Nanobody variants against zebrafish Lrrc39

The target is leucine-rich repeat-containing protein 39 (lrrc39) from Danio rerio.

Target sequence: MTGVTVCCGTVNSIKALWETRIKKTKDDLKKEKEQKDRRAVGRLTGAWEDRIILAKLKEKIVTEEGRVILRIEKEEWKTLPPALVQLSQIQEWQLHRIGLQRIPRFISSFQSLIVLDLSRNSVTEIPKEIGKLTRLRELLLSYNRVSYVPEELGCCENLEKLELAMNRDLDELPTQLSNLKKLSHLDLSMNQFTTIPDCVVNLPSLEWLDMGSNILETLPDNIHRMEKLHTLWLPRNELEYLPDNISRMKSLDTLVLSKNKLRDIPPLMEGMSNLRFVNFRDNPLTYDVTLPDLNEDVEEEENDREMFGREFMNFYIQEARKRGSQNFTSVLNVMLEGVSETA

Starting nanobody (VHH), numbered sequentially along the chain: EVQVVESGGGLVQPGGSLRLSCAASGFTFSSGQYIMAWYRQAPGNQHERVAMITSKGNTRHRDSVKGRFTISRDNAKNTGYLQMNSLKSEDTAVYYCATMYSQETGWIPELDYWGQGTQVTVSS

Computed backbone of the complex, before any changes:
Amino acid sequence: MTGVTVCCGTVNSIKALWETRIKKTKDDLKKEKEQKDRRAVGRLTGAWEDRIILAKLKEKIVTEEGRVILRIEKEEWKTLPPALVQLSQIQEWQLHRIGLQRIPRFISSFQSLIVLDLSRNSVTEIPKEIGKLTRLRELLLSYNRVSYVPEELGCCENLEKLELAMNRDLDELPTQLSNLKKLSHLDLSMNQFTTIPDCVVNLPSLEWLDMGSNILETLPDNIHRMEKLHTLWLPRNELEYLPDNISRMKSLDTLVLSKNKLRDIPPLMEGMSNLRFVNFRDNPLTYDVTLPDLNEDVEEEENDREMFGREFMNFYIQEARKRGSQNFTSVLNVMLEGVSETA
Amino acid sequence: EVQVVESGGGLVQPGGSLRLSCAASGFTFSSGQYIMAWYRQAPGNQHERVAMITSKGNTRHRDSVKGRFTISRDNAKNTGYLQMNSLKSEDTAVYYCATMYSQETGWIPELDYWGQGTQVTVSS
């Protein structure tokens, strides 16, 4: 919006002219062979290239709601040029699908950064210099190739959101991550975690956790220390049972456990009054329980989400209790009586 | 065609040892995108994961076998192993090798390739 276009036609003309000169220069250098000509030409083309690159980068800057944002999408930038540091006032990087391979070490010069969104690139490493970004609130690196998280990330004391979904080889986190006292949103889905790391259980402010599509076999017995967690996504893992202490997670509102290996549901979960949505679909539960409204096709899609939620959980627990301690009638008989009377 | 084939099973006395092998063909573990796991199934039970090794080489063992079983991988031979020591009668099962790979656009960790299993029997 502030687009004082200083000679906009001139900028495009200079770019086109520069590209033509670069091609000619490359051809001439091959004929002349060697470093001598490049020293002189390098000084001149370097200053020219820096000016062109900086002008191009300034065109990618937008201001929205008082924030200075660098926004690049679907344009090839495998690396970011050092000239970018001249724009260190930038508060957000929104760089999507640009093929970025590295977060530059000069990231530490961007002390005003609040949001670093590098989703859907080819980033392999988070540099230790990330720890210098003490104003950083969001680090979004989903759909990259990060396999290691540096301990220095624990120095980002204002970090509130960390997304590392779909980094394929990621299977552990540094213990220092527990130093992130403001972290409330953590996405670790679609990685190779075999357990919920202790540092995650020890995050004091975590409200939202996604570890779906990992290789979890168990949950930690001390999971109830996550006192502020209200949303827990664990679909598509290999969980065989839940720890009894899960029932002590008093803030838990949403719990997704579809496509695991669960045989039973802890009975004390019946008392989890804040749990509004719970999903046990596609688990090999020991008892076969059928709810009555499975016979309504149109409502079946919507009712499946609700019917296999809290109501299903409570019904299952009550029927499992009956079958485990006494001679009980079939669960199907109880459900069929309810359905036929209400139609 | 991607295949994994188990070998090394057999009859052993309590306290004995076996080394199971998982030979892979049609892909290589050195690609860095594959995990390997060992599962077992006793009669009347569902499959349970015994051990697994991530693409980075980190390992996890089921608590009931921890300290007795060791999973490993030799990328040069394209082969995974399960070293089983101090065997107990409750270790009697069919042991399966399974592997999976990450797809670029929608990796969901499901075990894509299973062997046919090798019987391990621990009895006096």
């Amino acid at each position: 919006m502030t687009g004082v276009t200083v000679c906009c036609g001139t900028v495009n003309s200079i770019k086109a002219l520069w590209e033509t000169r670069i091609k000619k220069t490359k051809d001439d250098l091959k004929k002349e062979k060697e470093q001598k000509d490049r020293r002189a030409v390098g000084r001149l083309t370097g200053a020219w290239e820096d000016r062109i690159i900086l002008a191009k980068l300034k065109e990618k800057i937008v201001t929205e709601e008082g924030r200075v944002i660098l926004r690049i999408e679907k344009e090839e930038w495998k690396t970011l040029p050092p000239a970018l540091v001249q724009l260190s006032q930038i508060q957000e990087w929104q760089l999507h699908r640009i093929g970025l391979q590295r977060i530059p070490r000069f990231i530490s010069s961007f002390q005003s950064l609040i949001v670093l969104d590098l989703s859907r690139n080819s980033v392999t490493e988070i540099p230790k210099e990330i720890g210098k970004l003490t104003r950083l609130r969001e680090l979004l690196l989903s759909y990259n190739r990060v396999s290691y998280v540096p301990e220095e990330l624990g120095c980002c004391e204002n970090l509130e959101k960390l997304e590392l979904a779909m980094n394929r080889d990621l299977d552990e986190l540094p213990t220092q991550l527990s130093n992130l006292k403001k972290l409330s949103h953590l996405d670790l889905s679609m990685n190779q975690f075999t357990t919920i790391p202790d540092c995650v259980v020890n995050l004091p402010s975590l409200e939202w956790l996604d570890m779906g599509s990992n290789i979890l076999e168990t949950l930690p017995d001390n999971i109830h220390r996550m006192e502020k967690l209200h949303t827990l996504w664990l679909p598509r893992n290999e969980l065989e049972y839940l720890p009894d202490n899960i029932s002590r997670m008093k803030s838990l509102d949403t719990l997704v456990l579809s496509k695991n290996k669960l045989r039973d549901i802890p009975p004390l979960m019946e008392g989890m009054s804040n749990l509004r949505f719970v999903n046990f679909r596609d688990n090999p539960l020991t008892y076969d329980v059928t709810l009555p409204d499975l016979n309504e096709d149109v409502e079946e899609e919507e009712n499946d989400r609700e019917m296999f939620g809290r109501e299903f959980m409570n019904f299952y627990i009550q029927e499992a209790r009956k079958r485990g301690s006494q001679n009980f009638t079939s669960v199907l008989n109880v459900m069929l009586e309810g359905v036929s009377e209400t139609a | 065609e991607v295949q994994v084939v188990e070998s090394g099973g057999g009859l052993v006395q309590p306290g004995g040892s076996l080394r199971l092998s998982c030979a892979a063909s049609g892909f290589t573990f050195s690609s860095g995108q594959y995990i390997m796991a060992w599962y077992r199934q006793a009669p009347g039970n569902q499959h349970e994961r015994v051990a697994m090794i991530t693409s980075k080489g980190n390992t996890r063992h089921r608590d009931s076998v921890k300290g007795r079983f060791t999973i490993s991988r030799d990328n040069a031979k394209n082969t995974g192993y399960l070293q089983m020591n101090s065997l107990k009668s409750e270790d009697t099962a069919v042991y399966y090798c399974a592997t999976m790979y990450s797809q670029e656009t929608g990796w969901i960790p499901e075990l894509d390739y299973w062997g046919q299993g090798t019987q391990v029997t621990v009895s006096s």

All structures and effects on binding described here are computed estimates, and only experiments could confirm them.

The nanobody mutation P109→S, in CDR3, performs about as well in silico as the starting design, which remains the parent sequence. Proline rests against target S213, whereas serine only grazes target R236. Elsewhere, binder Q33 gains a hydrogen bond to target D169, and the backbone of binder G106 gains one to target R168. Either the proline contact matters little or these gains offset its loss.

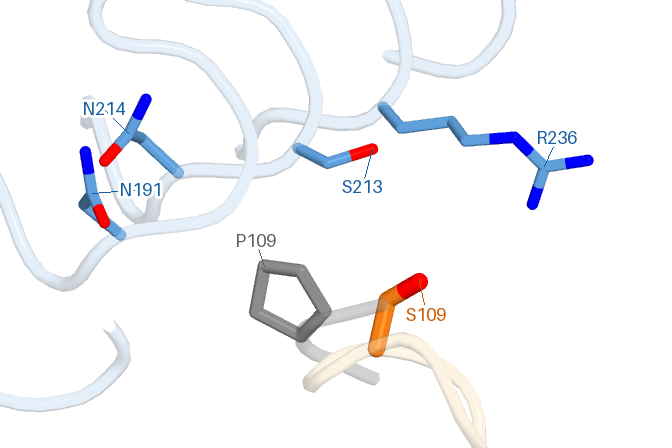
Binder P109→S beside target S213 and R236, with the old side chain in gray, the new one in orange and target residues in blue. Each close-up shows one of several predicted models, with close polar atoms joined by dashes; the text counts only contacts that most of the models share.

In CDR1, Q33→T is expected to make little difference and is not kept. The glutamine hardly reaches target R168, while threonine lies against it and hydrogen bonds to both R168 and D169. However, binder K56 loses its packing against target D169 and D171, which may cancel the local benefit.

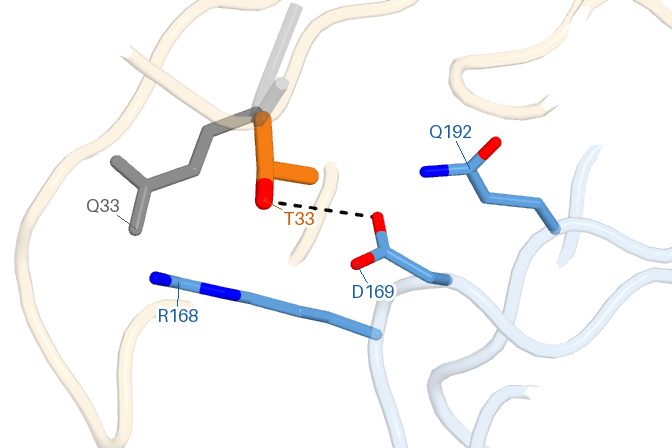
Binder Q33→T with target R168, D169 and Q192.

A variant with Q33→N underperforms the parent sequence in silico and is set aside. Asparagine contacts target R168 and hydrogen bonds through its backbone to target Q192. Meanwhile, binder N58 and R60 lose their packing against target D171 and T194, respectively, and binder R62 comes close to the similarly charged target R263. The cost may lie in these wider changes.

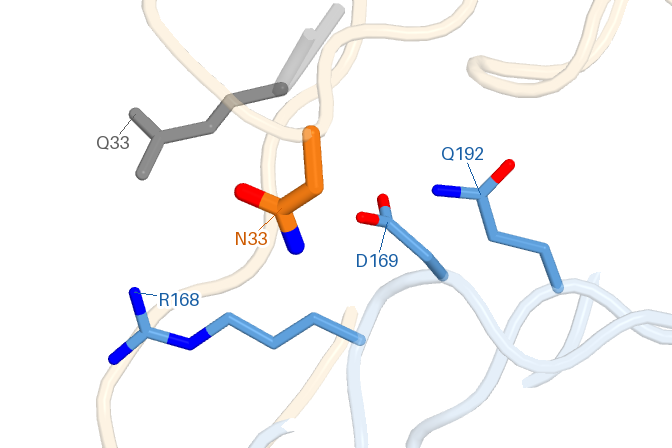
Binder Q33→N among target R168, D169 and Q192.

The Q33→S mutation is expected to help, and it enters the parent sequence. Serine replaces the marginal contact with target R168 with a hydrogen bond to target D169, although binder Y39 loses its packing against target E238. A hydroxyl is a natural partner for a carboxylate, but threonine also bonds to D169 with no net gain. Serine's advantage may be that it is small enough to make this bond without disturbing binder K56.

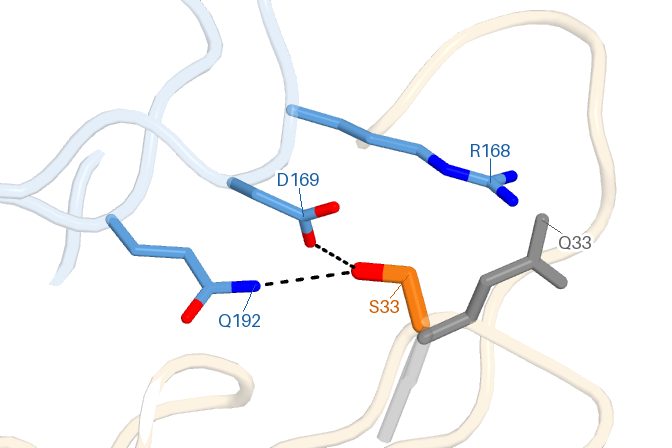
Binder Q33→S next to target R168, D169 and Q192.

In CDR2, S55→H is expected to hurt severely, so serine stays. S55 hydrogen bonds to target D169 and Q192, and its backbone also bonds to Q192. With histidine, the nanobody cannot be placed reliably on the target, leaving no new contacts to interpret. The ring is plausibly too bulky for a polar site that fits closely around a hydroxyl.

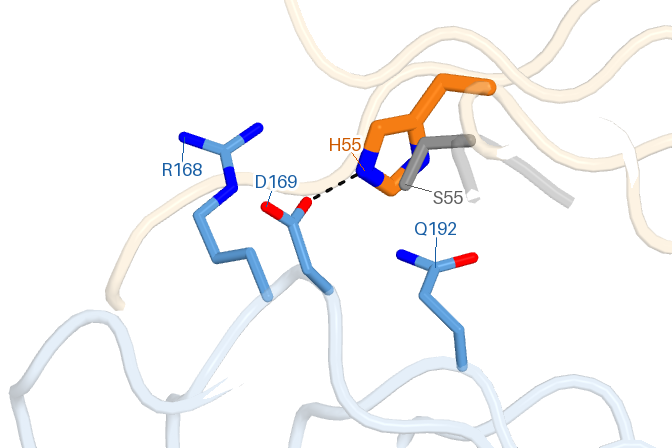
Binder S55→H with target R168, D169 and Q192.

Combining R60→N in CDR2 with M100→K in CDR3 gives a variant that outperforms the parent sequence in silico, and both mutations are carried forward. Asparagine sits against target T194, as arginine does, and neither methionine nor lysine at binder position 100 holds a consistent contact with the target. The contacts do not explain the gain, and neither mutation can be credited alone.

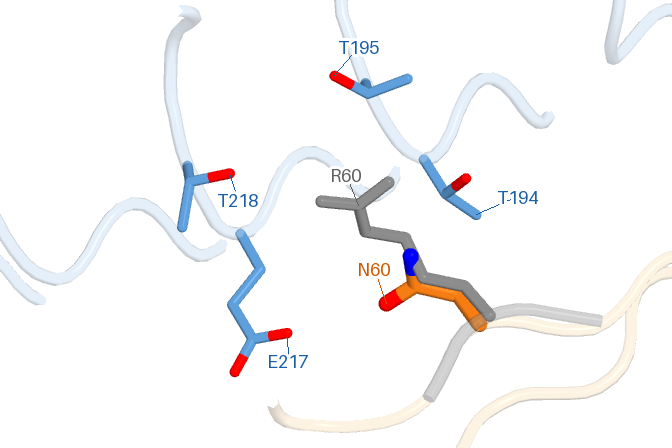
Binder R60→N near target T194, T195, E217 and T218.

With M52→F in CDR2, the nanobody underperforms in silico by a wide margin, and the mutation is dropped. Methionine rests on target I215. Phenylalanine reaches both T194 and I215, but the nanobody shifts on the target. Binder R49 loses its salt bridge to target E238, and binder T54 and K56 lose packing against target D171 and D169, respectively. A new salt bridge from binder E104 to target R168 does not make up the difference. The rigid ring probably needs more room than this spot offers.

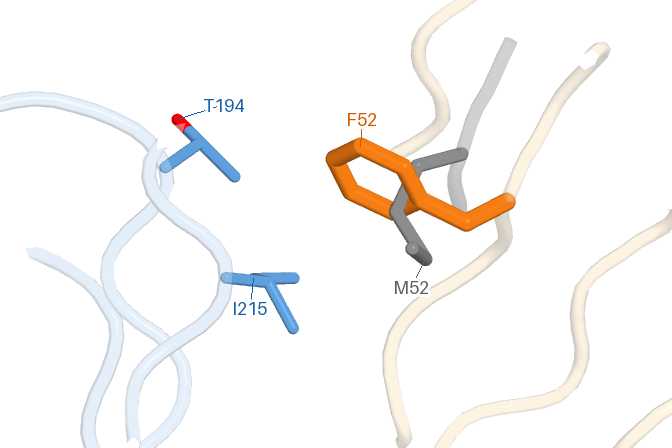
Binder M52→F facing target T194 and I215.

The CDR2 pair M52→L and N58→Y comes out about level in silico, leaving the parent sequence unchanged. Leucine preserves the contact with target I215. Tyrosine gives up asparagine's hydrogen bond and packing with target D171 and leans on target T194 instead. Binder K56 also loses its salt bridge to target E172, while binder W107 gains a hydrogen bond to the backbone of target N191. Gains and losses may balance, though the separate effects of the mutations are unknown.

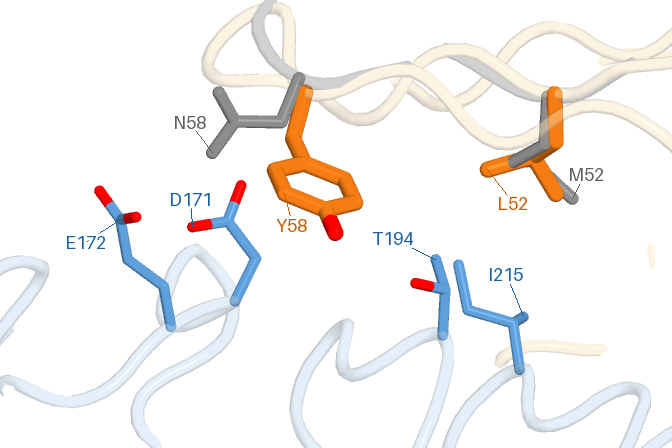
Binder N58→Y and M52→L with target D171, E172, T194 and I215.

Together, I35→A in CDR1, M52→I in CDR2 and I108→R in CDR3 are expected to help, and all three join the parent sequence. At position 35, alanine only brushes target Q192 and I215, which the larger side chain packs against. Isoleucine at position 52 keeps the contact with target I215 and adds T194. It spans the same residues as phenylalanine, so a compact aliphatic shape may suit this patch better.

Binder position 108 goes from having no stable target contact to placing arginine near target R236, a pairing that would normally repel. Elsewhere, binder K100 now touches target I215 and forms a salt bridge with target E238, while binder W107 loses contact with target Q192. The improvement belongs to the set, and any one member could be neutral or even costly.

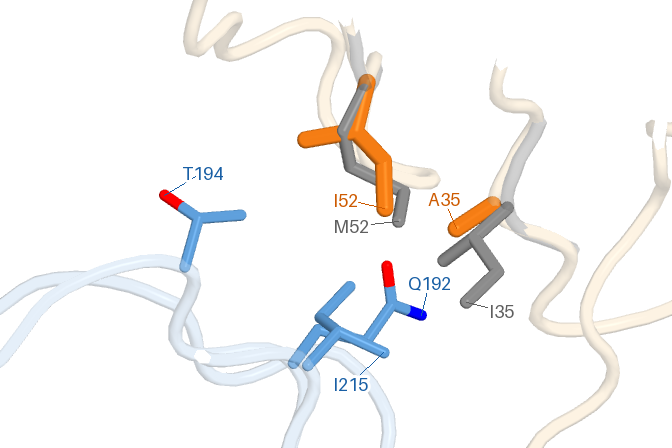
Binder M52→I and I35→A with target Q192, T194 and I215, the old binder overlaid on the new pose.

The CDR2 variant K56→N greatly underperforms in silico and is rejected. Lysine forms salt bridges with target D171 and E172, hydrogen bonds to the backbone of target S147 and lies along S147, D169 and D171. With asparagine, no dependable binding arrangement emerges. A long, positively charged side chain appears well matched to this acidic patch, and a short neutral amide offers neither the reach nor the charge.

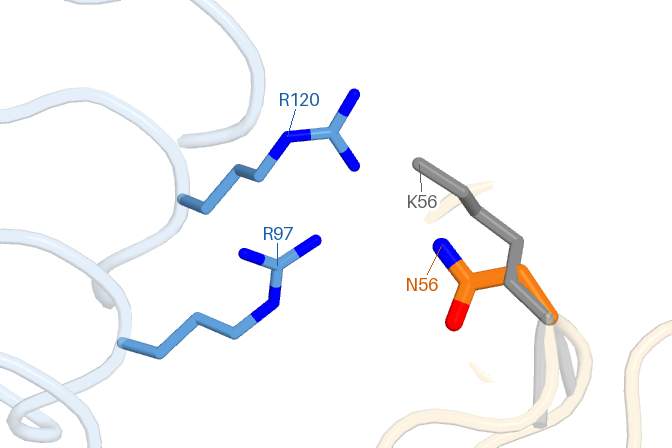
Binder K56→N with target R97 and R120, the old binder overlaid on the new pose.

In CDR3, S102→W outperforms the parent sequence in silico and is adopted. Serine only skims target M166, R168 and M190. Tryptophan packs against target R168, N191, Q192 and I215 and hydrogen bonds to the backbone of N191, while its own backbone bonds to R168. Nearby, binder W107 trades target R236 and N237 for N214, and binder K100 loses its contact with target I215. The indole likely helps by covering a broad surface while also offering a hydrogen bond donor. It may use space opened by I35→A, since binder I35 also contacts target Q192 and I215, but no variant tests that link.

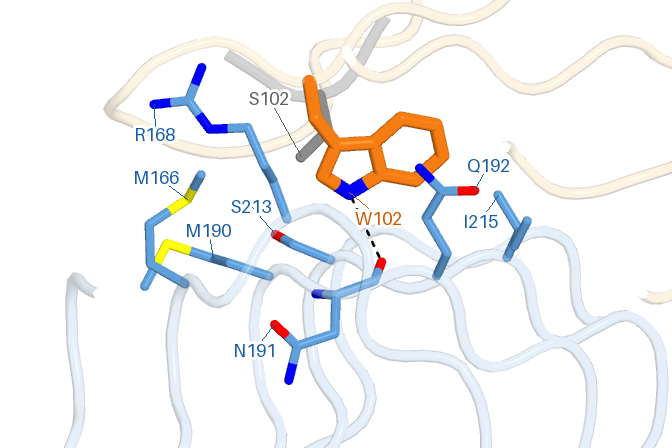
Binder S102→W among target M166, R168, M190, N191, Q192 and I215.

The CDR3 combination K100→S, E104→V and P109→A is expected to hurt considerably, and none of it is retained. Serine loses the lysine's salt bridge to target E238. Position 104 stays at the fringe of the interface near target R168, and position 109 exchanges a faint contact with target R236 for packing against S213. Target E238 also loses its packing with binder Y39 and its salt bridge with binder R49. The weakened network around E238 is a plausible cause, although the effect cannot be assigned to K100→S alone.

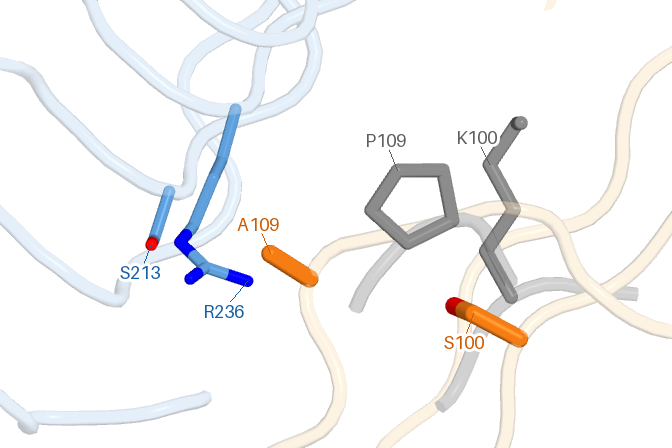
Binder P109→A and K100→S with target S213 and R236, the old binder overlaid on the new pose.

Pairing K56→N with N60→D in CDR2 yields a variant that underperforms in silico, so the parent sequence stands. Here N56 hydrogen bonds to the backbones of target S147 and D169 and touches D171, but the salt bridges to D171 and E172 are gone. Binder D60 keeps the contact with target T194 while bringing a negative charge close to target E217. Both changes seem to match the acidic surface less well. The drop is milder than for K56→N alone, but the parent sequence now includes W102, so this is not evidence of rescue by D60.

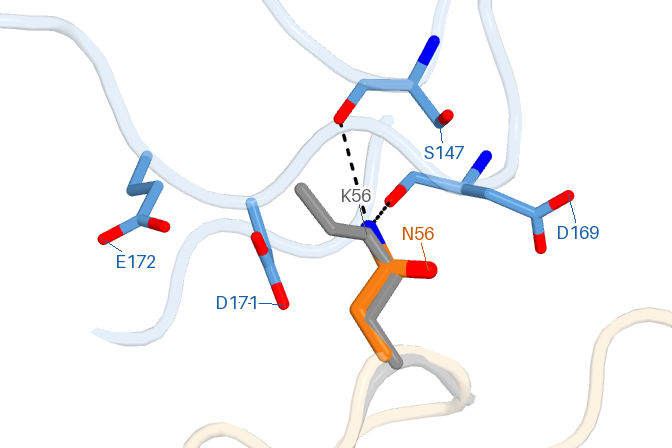
Binder K56→N beside target S147, D169, D171 and E172.

With T105→W and G106→V in CDR3, the nanobody underperforms heavily in silico, and both mutations are discarded. The original residues lightly touch target M166 and M190. Their replacements contact the target's N-terminal region instead, tryptophan at W18 and valine at T2, and the nanobody's own N-terminus meets target V6, C7 and C8. Binder W102 loses its hydrogen bonds to target R168 and N191. Added bulk, the loss of glycine's flexibility or both may keep CDR3 from settling into its former site.

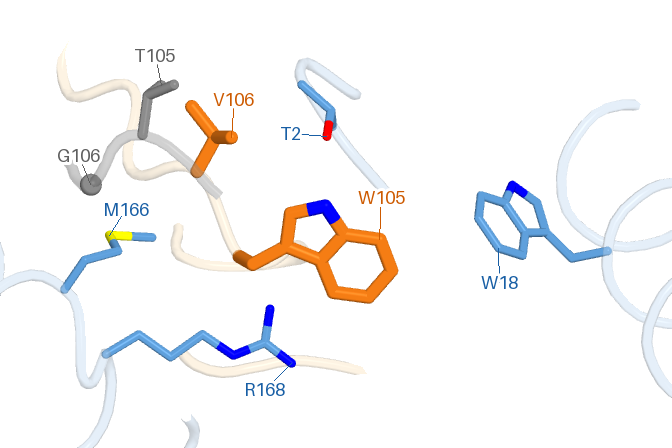
Binder T105→W and G106→V with target T2, W18, M166 and R168, the old binder overlaid on the new pose.

The best design overall carries Q33→S, I35→A, M52→I, R60→N, M100→K, S102→W and I108→R. It far outperforms the starting nanobody in silico, and its interface is predicted with confidence.

Final sequence: EVQVVESGGGLVQPGGSLRLSCAASGFTFSSGSYAMAWYRQAPGNQHERVAIITSKGNTNHRDSVKGRFTISRDNAKNTGYLQMNSLKSEDTAVYYCATKYWQETGWRPELDYWGQGTQVTVSS

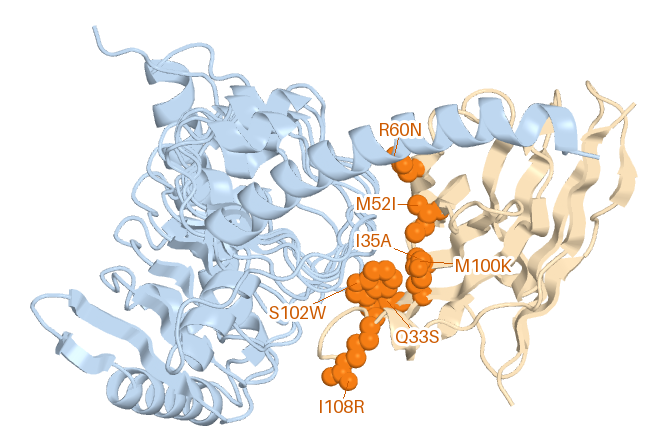
The whole final complex, with the target in pale blue, the binder in pale orange and side chains that differ from the start as orange spheres.

Against this target, the predictions favor a binder that meets the acidic loop residues D169, D171 and E172 with positive charge and small polar side chains. Binder K56 supplies the charge, S33 and S55 hydrogen bond to target D169, and T54 and N58 bond to target D171, though N58 appears replaceable. A second acidic area, target E217, E238 and E240, is met by the basic binder residues R49, R62 and K100, with Y39 hydrogen bonding to E238. Y39, R49 and R62 are framework residues, so the surface worth preserving extends beyond the CDRs.

Between these areas, the predictions favor an aliphatic residue at binder position 52 against target T194 and I215, and tryptophan at position 102 across target R168, N191, Q192 and I215, with binder W107 alongside. They disfavor phenylalanine at binder position 52, histidine at 55, asparagine at 33 and loss of the lysine at 56. On the less direct evidence of combined mutations, they also argue against an acidic residue at position 60, removing the partners of target E238, and adding bulk at binder positions 105 and 106.